# A nanobody against a putative quinol monooxygenase

A tryptophan on a loop is the landmark of this site on a putative quinol monooxygenase from Plasticicumulans sp. Around it lie a phenylalanine and alanine-rich helical surfaces, interspersed with polar side chains.

Target sequence: MLTVIARIEARPEFAACLKQAMLALLAPTRAEPGCLAYELLESSDDPALIFFHERWADRDALEAHWQSAHLLAYRDATKGWIDRRELTVLRPVEP

Starting nanobody (VHH) sequence: QVQLQESGGGLVQAGGSLRLSCAASGRISSIYPSGWYRQAPGKERELVATITSSGNTGYADSVRGRFTIARDNAKNTVYLQMNSLNPEDTAVYYCNALVILEDGALLGAYWGQGTQVTVSS

Co-folded model of the target and the binder:
């Protein structure tokens, strides 16, 4: 089981449109095999700072997601709307 | 199955105005967000303006105050009103949209073929 945190800094003037495009990813991503959770979050203080919080069954499911038609279409359509994106793949700390 | 068609480009003198349209056709549930981009000769395509389904807009600094993006949901059409045009606005203008199909399951990105805007001094 993997947790992914994607941190996205939108260009501020395009943040509203970017979030609408991100909302459009939720349904098709949640329907993917191995998607356990897929949440869109924004900073309470900065509307241009946006996060995806994700849980995936395994690495194969996550890699299939990265090649999905809906994610690739989203990236193509929103090119130029984002200043910075950072993705961190995480696993639980074992006791 | 989804097509975007731009119209309204042409030749205009500096200080003039043009209105571009981007009409979407096909089996679609929603066309949003939408954006306009432009590409001048020898330059990379750049973002000009965006609009959400609820009408929230964003503009590049170079066009803020001169260009207005708007939408008509009943016609699945997005417009770009361009006022106070100058020669640096000369470019091919492209629209795009993210499209959700009627069943809500598929997300597609679509681009128009482009419309030429030429601003003469």
């Amino acid at each position: 089981m993997l947790t992914v945190i994607a941190r996205i800094e939108a260009r501020p003037e395009f943040a509203a449109c970017l979030k609408q495009a991100m909302l459009a990813l939720l349904a098709p991503t949640r329907a993917e095999p191995g998607c356990l959770a897929y949440e869109l979050l924004e900073s309470s203080d900065d509307p241009a700072l946006i996060f995806f919080h994700e849980r995936w069954a395994d690495r194969d499911a996550l890699e299939a997601h990265w090649q999905s038609a809906h994610l690739l279409a989203y990236r193509d359509a929103t090119k130029g709307w984002i200043d910075r994106r950072e993705l961190t793949v995480l696993r639980p700390v074992e006791p | 199955q989804v097509q975007l068609q731009e119209s309204g480009g042409g030749l205009v003198q500096a200080g003039g105005s043009l209105r571009l349209s981007c009409a979407a056709s096909g089996r679609i549930s929603s066309i949003y967000p939408s954006g306009w981009y432009r590409q001048a000769p020898g330059k990379e395509r750049e973002l000009v303006a965006t609009i959400t389904s609820s009408g929230n807009t964003g503009y590049a600094d170079s066009v803020r105050g001169r260009f207005t993006i708007a939408r008509d949901n009943a016609k699945n059409t997005v417009y770009l009103q361009m006022n106070s045009l100058n020669p640096e606005d000369t470019a091919v203008y492209y629209c795009n949209a993210l499209v959700i199909l009627e069943d809500g399951a598929l997300l597609g990105a679509y681009w128009g073929q482009g419309t030429q805007v030429t601003v003469s001094s």

Numbering runs sequentially along each chain, not by an antibody scheme. All structures and outcomes here are computed predictions, not measurements.

At the start, the binder's Pro33, Leu47 and Thr50 rest against that tryptophan, Trp81, and its Tyr37 hydrogen-bonds to it. CDR2 meets the target helix carrying Ala16, Cys17 and Gln20, while CDR3 covers target Ala21, Ala24, Ala73 and Ala77. Each round edits the best design so far.

## Round 1: G58Q

How does G58Q in CDR2 fare?

It ranks far lower than the start. Binder Gly58 only grazes target Glu13 and Phe14, and with glutamine the complex cannot be modelled reliably. There may be too little room for a side chain beside this target loop.

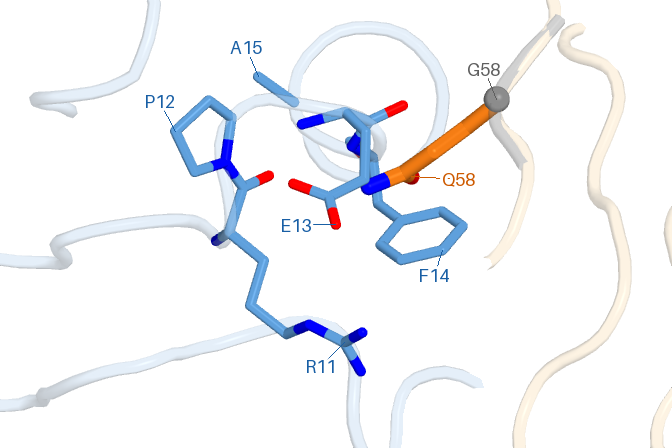
G58Q, laid onto the earlier pose, with the old residue gray, the new one orange and target residues, including Glu13 and Phe14, blue. Here and below, any dashes link polar atoms that lie close in one sampled model; only those that persist from model to model count as bonds in the text.

## Round 2: T57N+A109V

What follows from T57N in CDR2 with A109V in CDR3?

The pair is predicted to be strongly deleterious. Binder Thr57 brushes target Glu13, and binder Ala109 sits against target Ala73. The variant has no dependable placement. Branched valine might crowd the helix, but neither edit is tested alone.

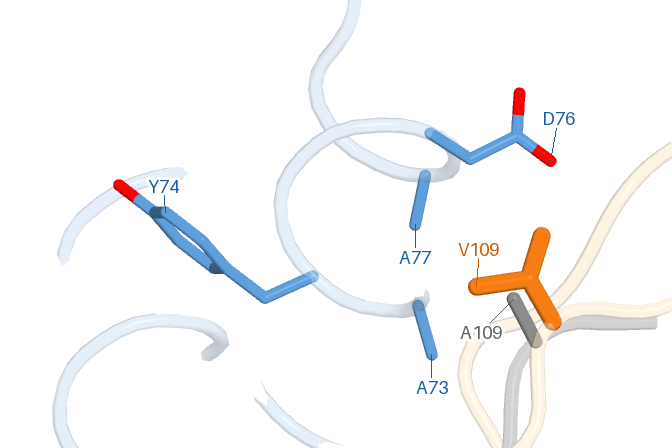
A109V beside target Ala73, Asp76 and Ala77.

## Round 3: Y59G+N96D

Where does Y59G in CDR2 plus N96D in CDR3 leave the design?

It comes out far behind in the prediction. Binder Tyr59 skims target Glu13 and Phe14, while binder Asn96 hydrogen-bonds to the backbone of target Ala77. No trustworthy complex emerges. Glycine could loosen CDR2, or the new negative charge could repel target Asp76.

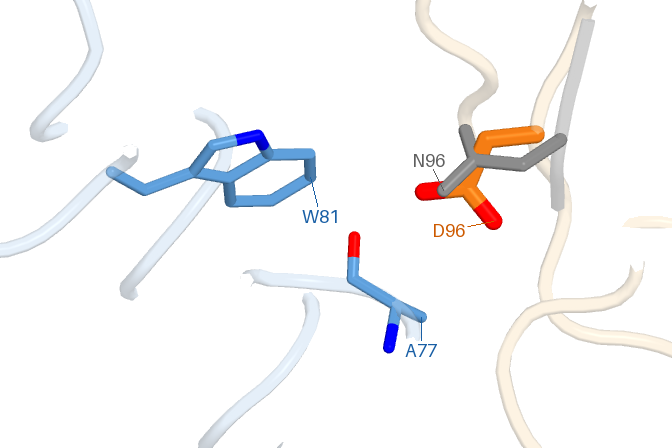
N96D, overlaid on the earlier pose, near target Ala77 and Trp81.

## Round 4: Y59N+L98I

How does Y59N perform alongside L98I in CDR3?

The variant is far inferior by the score. It replaces the binder's peripheral Tyr59 and its Leu98, which covers target Ala21 and Ala77, and its position on the target becomes uncertain. Isoleucine branches nearer the backbone and may fit poorly, though losing the tyrosine could also matter.

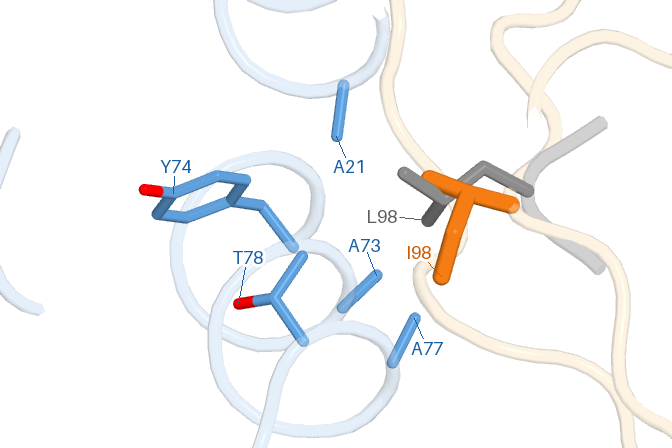
L98I, superposed on the earlier pose, among target Ala21, Tyr74 and Ala77.

## Round 5: N56E

What is the effect of N56E in CDR2?

It is predicted to be beneficial and is carried forward. Binder Asn56 hardly reaches target Ala16 and Cys17, whereas glutamate lies against Ala16. Its extra methylene probably supplies the reach to cover that small methyl group.

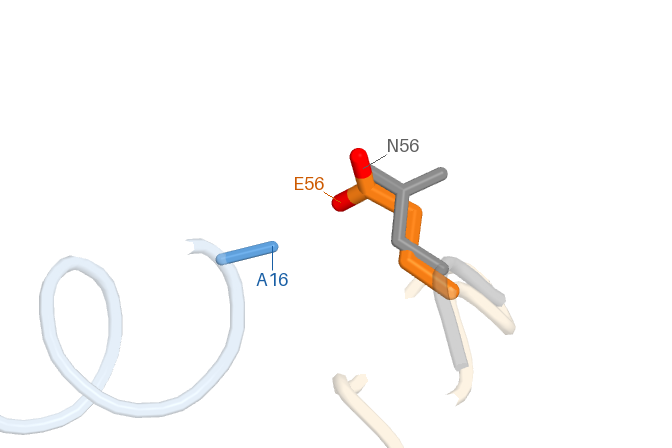
N56E next to target Ala16.

## Round 6: Y32I+A109S

What happens with Y32I in CDR1 and A109S in CDR3?

The pair ranks higher and joins the best design so far. Binder Tyr32 contacts target Gln20 and Ala24; isoleucine keeps only Gln20. Binder Ser109 retains alanine's contacts with target Ala73 and Ala77 and adds packing and a hydrogen bond with Asp76, while binder Asn96 loses its backbone bond to target Ala77. A small hydroxyl suits a carboxylate, which may explain the gain, but the edits' contributions cannot be separated.

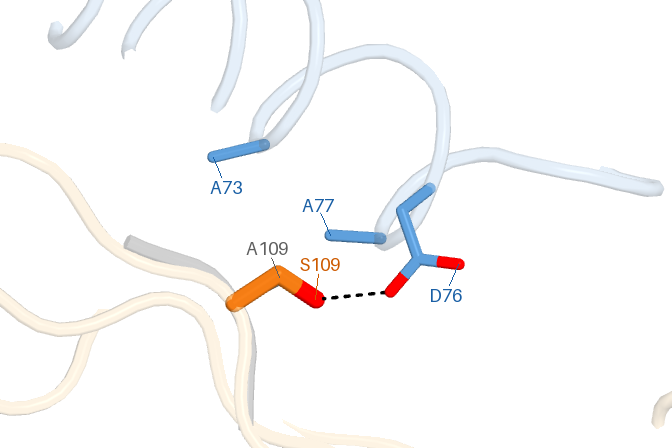
A109S with target Ala73, Asp76 and Ala77.

## Round 7: T52S+L106E

How do T52S in CDR2 and L106E in CDR3 compare with the best design so far?

They come out ahead in the prediction, and both stay. Binder Thr52 touches target Ala16, Cys17 and Gln20; serine keeps the latter two, and binder Pro33 leaves target Cys17. Binder position 106 has no lasting contact before or after. The contacts do not explain the gain.

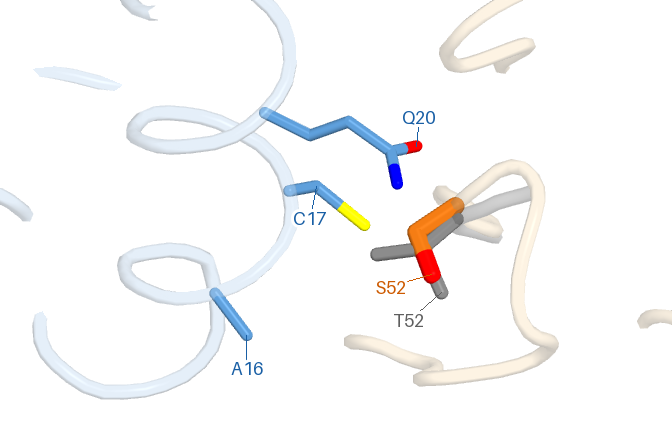
T52S facing target Ala16, Cys17 and Gln20.

## Round 8: S52T+G58D

What does S52T+G58D, both in CDR2, do to the ranking?

The design ranks far lower. Binder Thr52 regains target Ala16 but loses Gln20, and binder Asp58 presses on target Glu13 and Phe14. Among other shifts, binder Pro33 gains packing and Tyr37 loses its hydrogen bond to the backbone of target Lys79. Since earlier designs accommodate threonine, the likelier cause is an acid crowded against target Glu13.

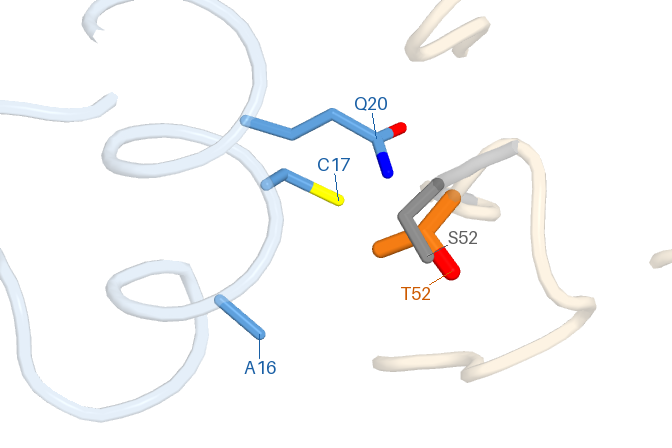
S52T alongside target Ala16, Cys17 and Gln20.

## Round 9: I51V+L98M

What comes of I51V in CDR2 with L98M in CDR3?

The pair is predicted to be neutral and is not kept. Either residue at binder position 51 only brushes target Cys17. Binder Met98 holds target Ala21 and Ala77 while trading Ala73 for Tyr74, so flexible methionine seems able to do leucine's job.

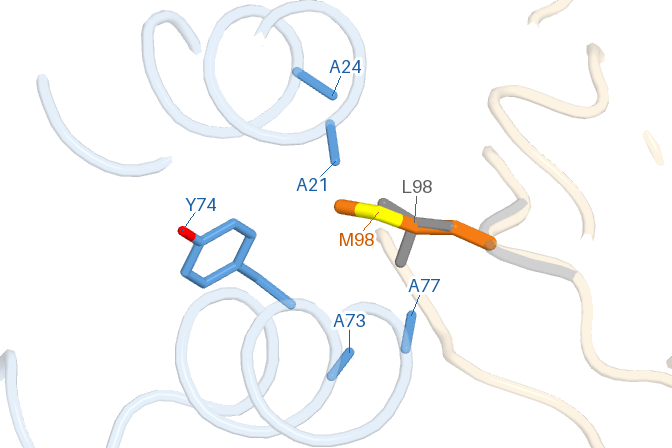
L98M amid target Ala21, Ala73, Tyr74 and Ala77.

## Round 10: P33V+S54V

How does the design respond to P33V in CDR1 and S54V in CDR2?

It is superior by the score, and both edits are retained. Binder Val33 meets target Ala21 and Trp81, as proline does. Binder Val54 rests on target Gln20, which serine only grazes, and binder Leu98 gains target Tyr74. Binder Ser53 loses its hydrogen bonds to target Gln20. Added nonpolar packing apparently outweighs that loss, though neither valine can take sole credit.

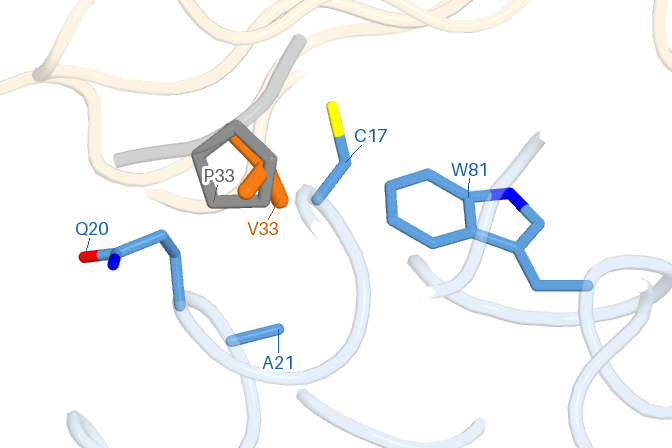
P33V near target Ala21 and Trp81.

## Round 11: E56D+L101D

Where does E56D in CDR2 plus L101D in CDR3 rank?

It ranks about level, so the best design so far stands. Binder Asp56 still contacts target Ala16, suggesting that the shorter acid suffices here and that length is not the whole story. Binder position 101 makes no persistent contact in either form.

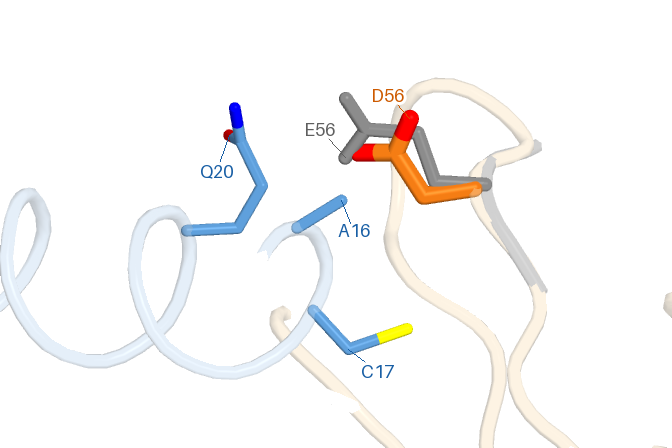
E56D by target Ala16, Cys17 and Gln20.

## Round 12: T50N+N96V

What results from T50N in CDR2 with N96V in CDR3?

The prediction is essentially unchanged, and neither is adopted. Binder Asn50 preserves threonine's contacts with target Phe14, Cys17 and Trp81, and binder Val96 touches target Ala77 as asparagine does. Binder Tyr37 loses a hydrogen bond to the backbone of target Ala77, perhaps offset by new packing, including its own against target Lys79.

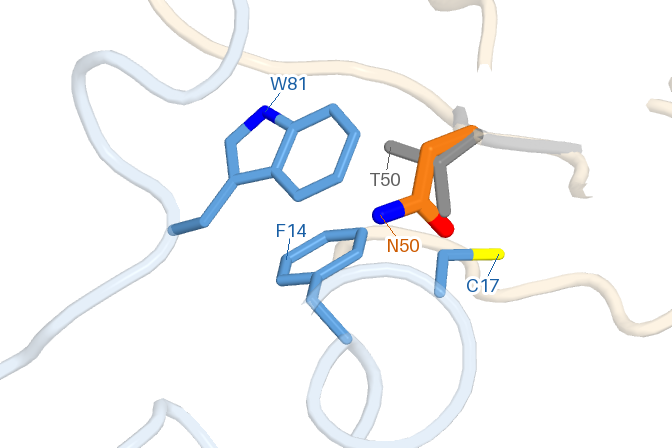
T50N with target Phe14, Cys17 and Trp81.

## Round 13: L107I

How does L107I in CDR3 turn out?

It is comparable by the score, and leucine stays. Binder Leu107 spans target Ala24 and His70, while isoleucine reaches only His70. That contact with Ala24 appears to contribute little.

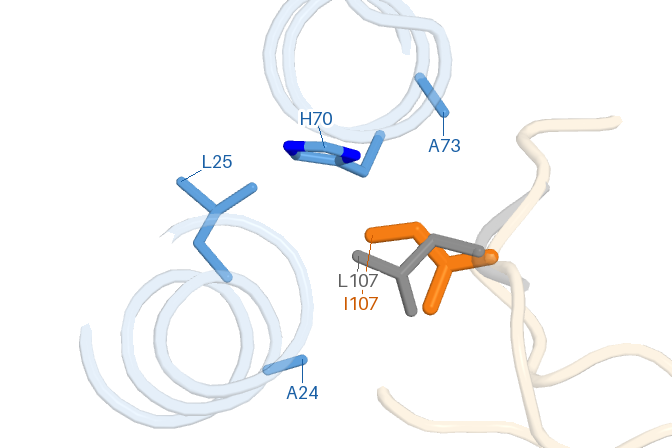
L107I near target Ala24 and His70.

## Round 14: I51T+N96V

What if N96V is paired with I51T in CDR2?

The combination comes out even and is set aside. Binder position 51 still just skims target Cys17, and binder Val96 keeps target Ala77. Binder Tyr37 again swaps its bond to target Ala77 for packing on Lys79, which points to the shared N96V as the source of that shift.

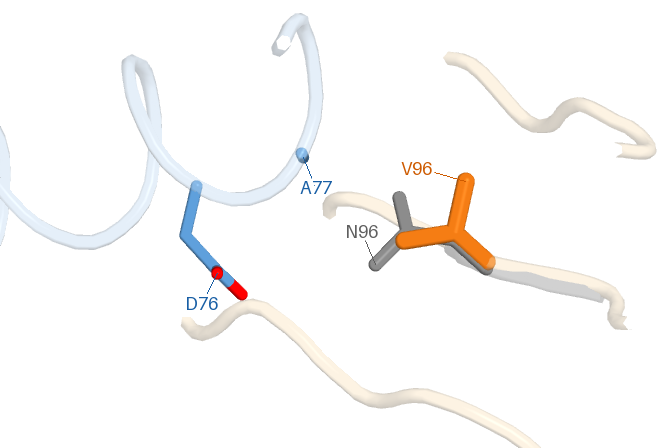
N96V beside target Asp76 and Ala77.

## Round 15: Y59I

What does Y59I in CDR2 do?

It is predicted to be neutral and is not carried forward. Like tyrosine, binder Ile59 scarcely meets target Glu13 and Phe14. The ring seems dispensable, although the pairs containing glycine or asparagine here leave open whether hydrophobic bulk matters.

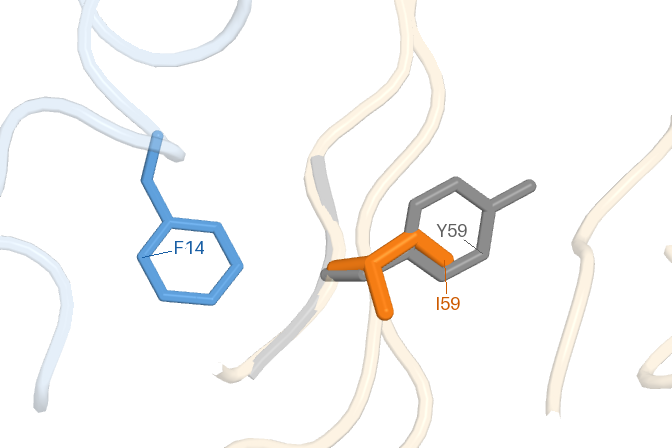
Y59I next to target Phe14.

## Round 16: T57S+G58K

How do the neighbouring CDR2 edits T57S+G58K fare?

They fall far behind in the prediction and are dropped. Binder Ser57 loses threonine's faint contacts, and binder Lys58 leans on target Glu13. The binder gains hydrogen bonds from Ser53 to target Gln20 and from Glu106 to target His70. However, its Val33, Thr50 and Tyr37 lose their links to target Ala21, Cys17 and the Lys79 backbone, respectively. Lysine's bulk plausibly shifts the binder despite the complementary charge.

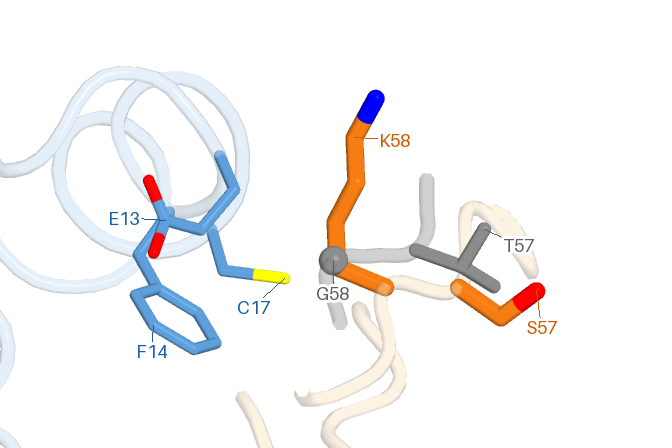
G58K and T57S by target Glu13, Phe14 and Cys17.

## Round 17: V54T

What is the outcome of V54T in CDR2?

It ranks about the same, and valine remains. Binder Thr54 has a similar shape but only grazes target Gln20, where valine packs. That packing alone therefore seems a minor contribution.

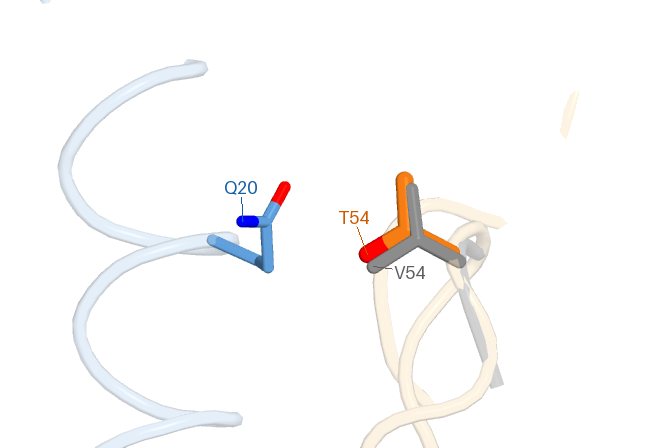
V54T near target Gln20.

## The resulting design

The overall best carries Y32I+P33V+T52S+S54V+N56E+L106E+A109S. It ranks far higher than the start, and its interface is predicted with confidence.

Final sequence: QVQLQESGGGLVQAGGSLRLSCAASGRISSIIVSGWYRQAPGKERELVATISSVGETGYADSVRGRFTIARDNAKNTVYLQMNSLNPEDTAVYYCNALVILEDGAELGSYWGQGTQVTVSS

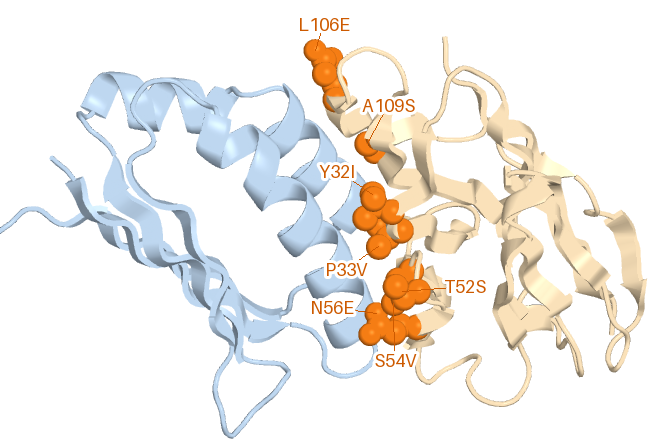
The whole final complex, with the target pale blue, the binder pale orange and side chains that differ from the start as orange spheres.

## What this target wants from a binder

The predictions favor a largely nonpolar cover over target Trp81 and Phe14, supplied by binder Val33, Leu47 and Thr50. Binder Tyr37 adds hydrogen bonds to target Trp81 and the nearby backbone, and binder Trp111 bonds to target Asp76, though no edit tests these framework residues.

Over the target's helical alanines, the predictions accept leucine or methionine at binder position 98 and favor a design with a small hydrogen-bond donor, serine, at 109. Along the helix bearing target Ala16 and Gln20, they favor an acidic residue at binder position 56 and, as parts of paired edits, Ile32, Val33, Ser52 and Val54, with threonine also acceptable at 54.

Above all, they favor keeping binder Gly58: neutral, acidic and basic replacements all appear in designs that rank far lower. Binder Val109, Asp96, Ile98, Asn57 and glycine or asparagine at 59 also warrant caution, although each is seen only in a pair.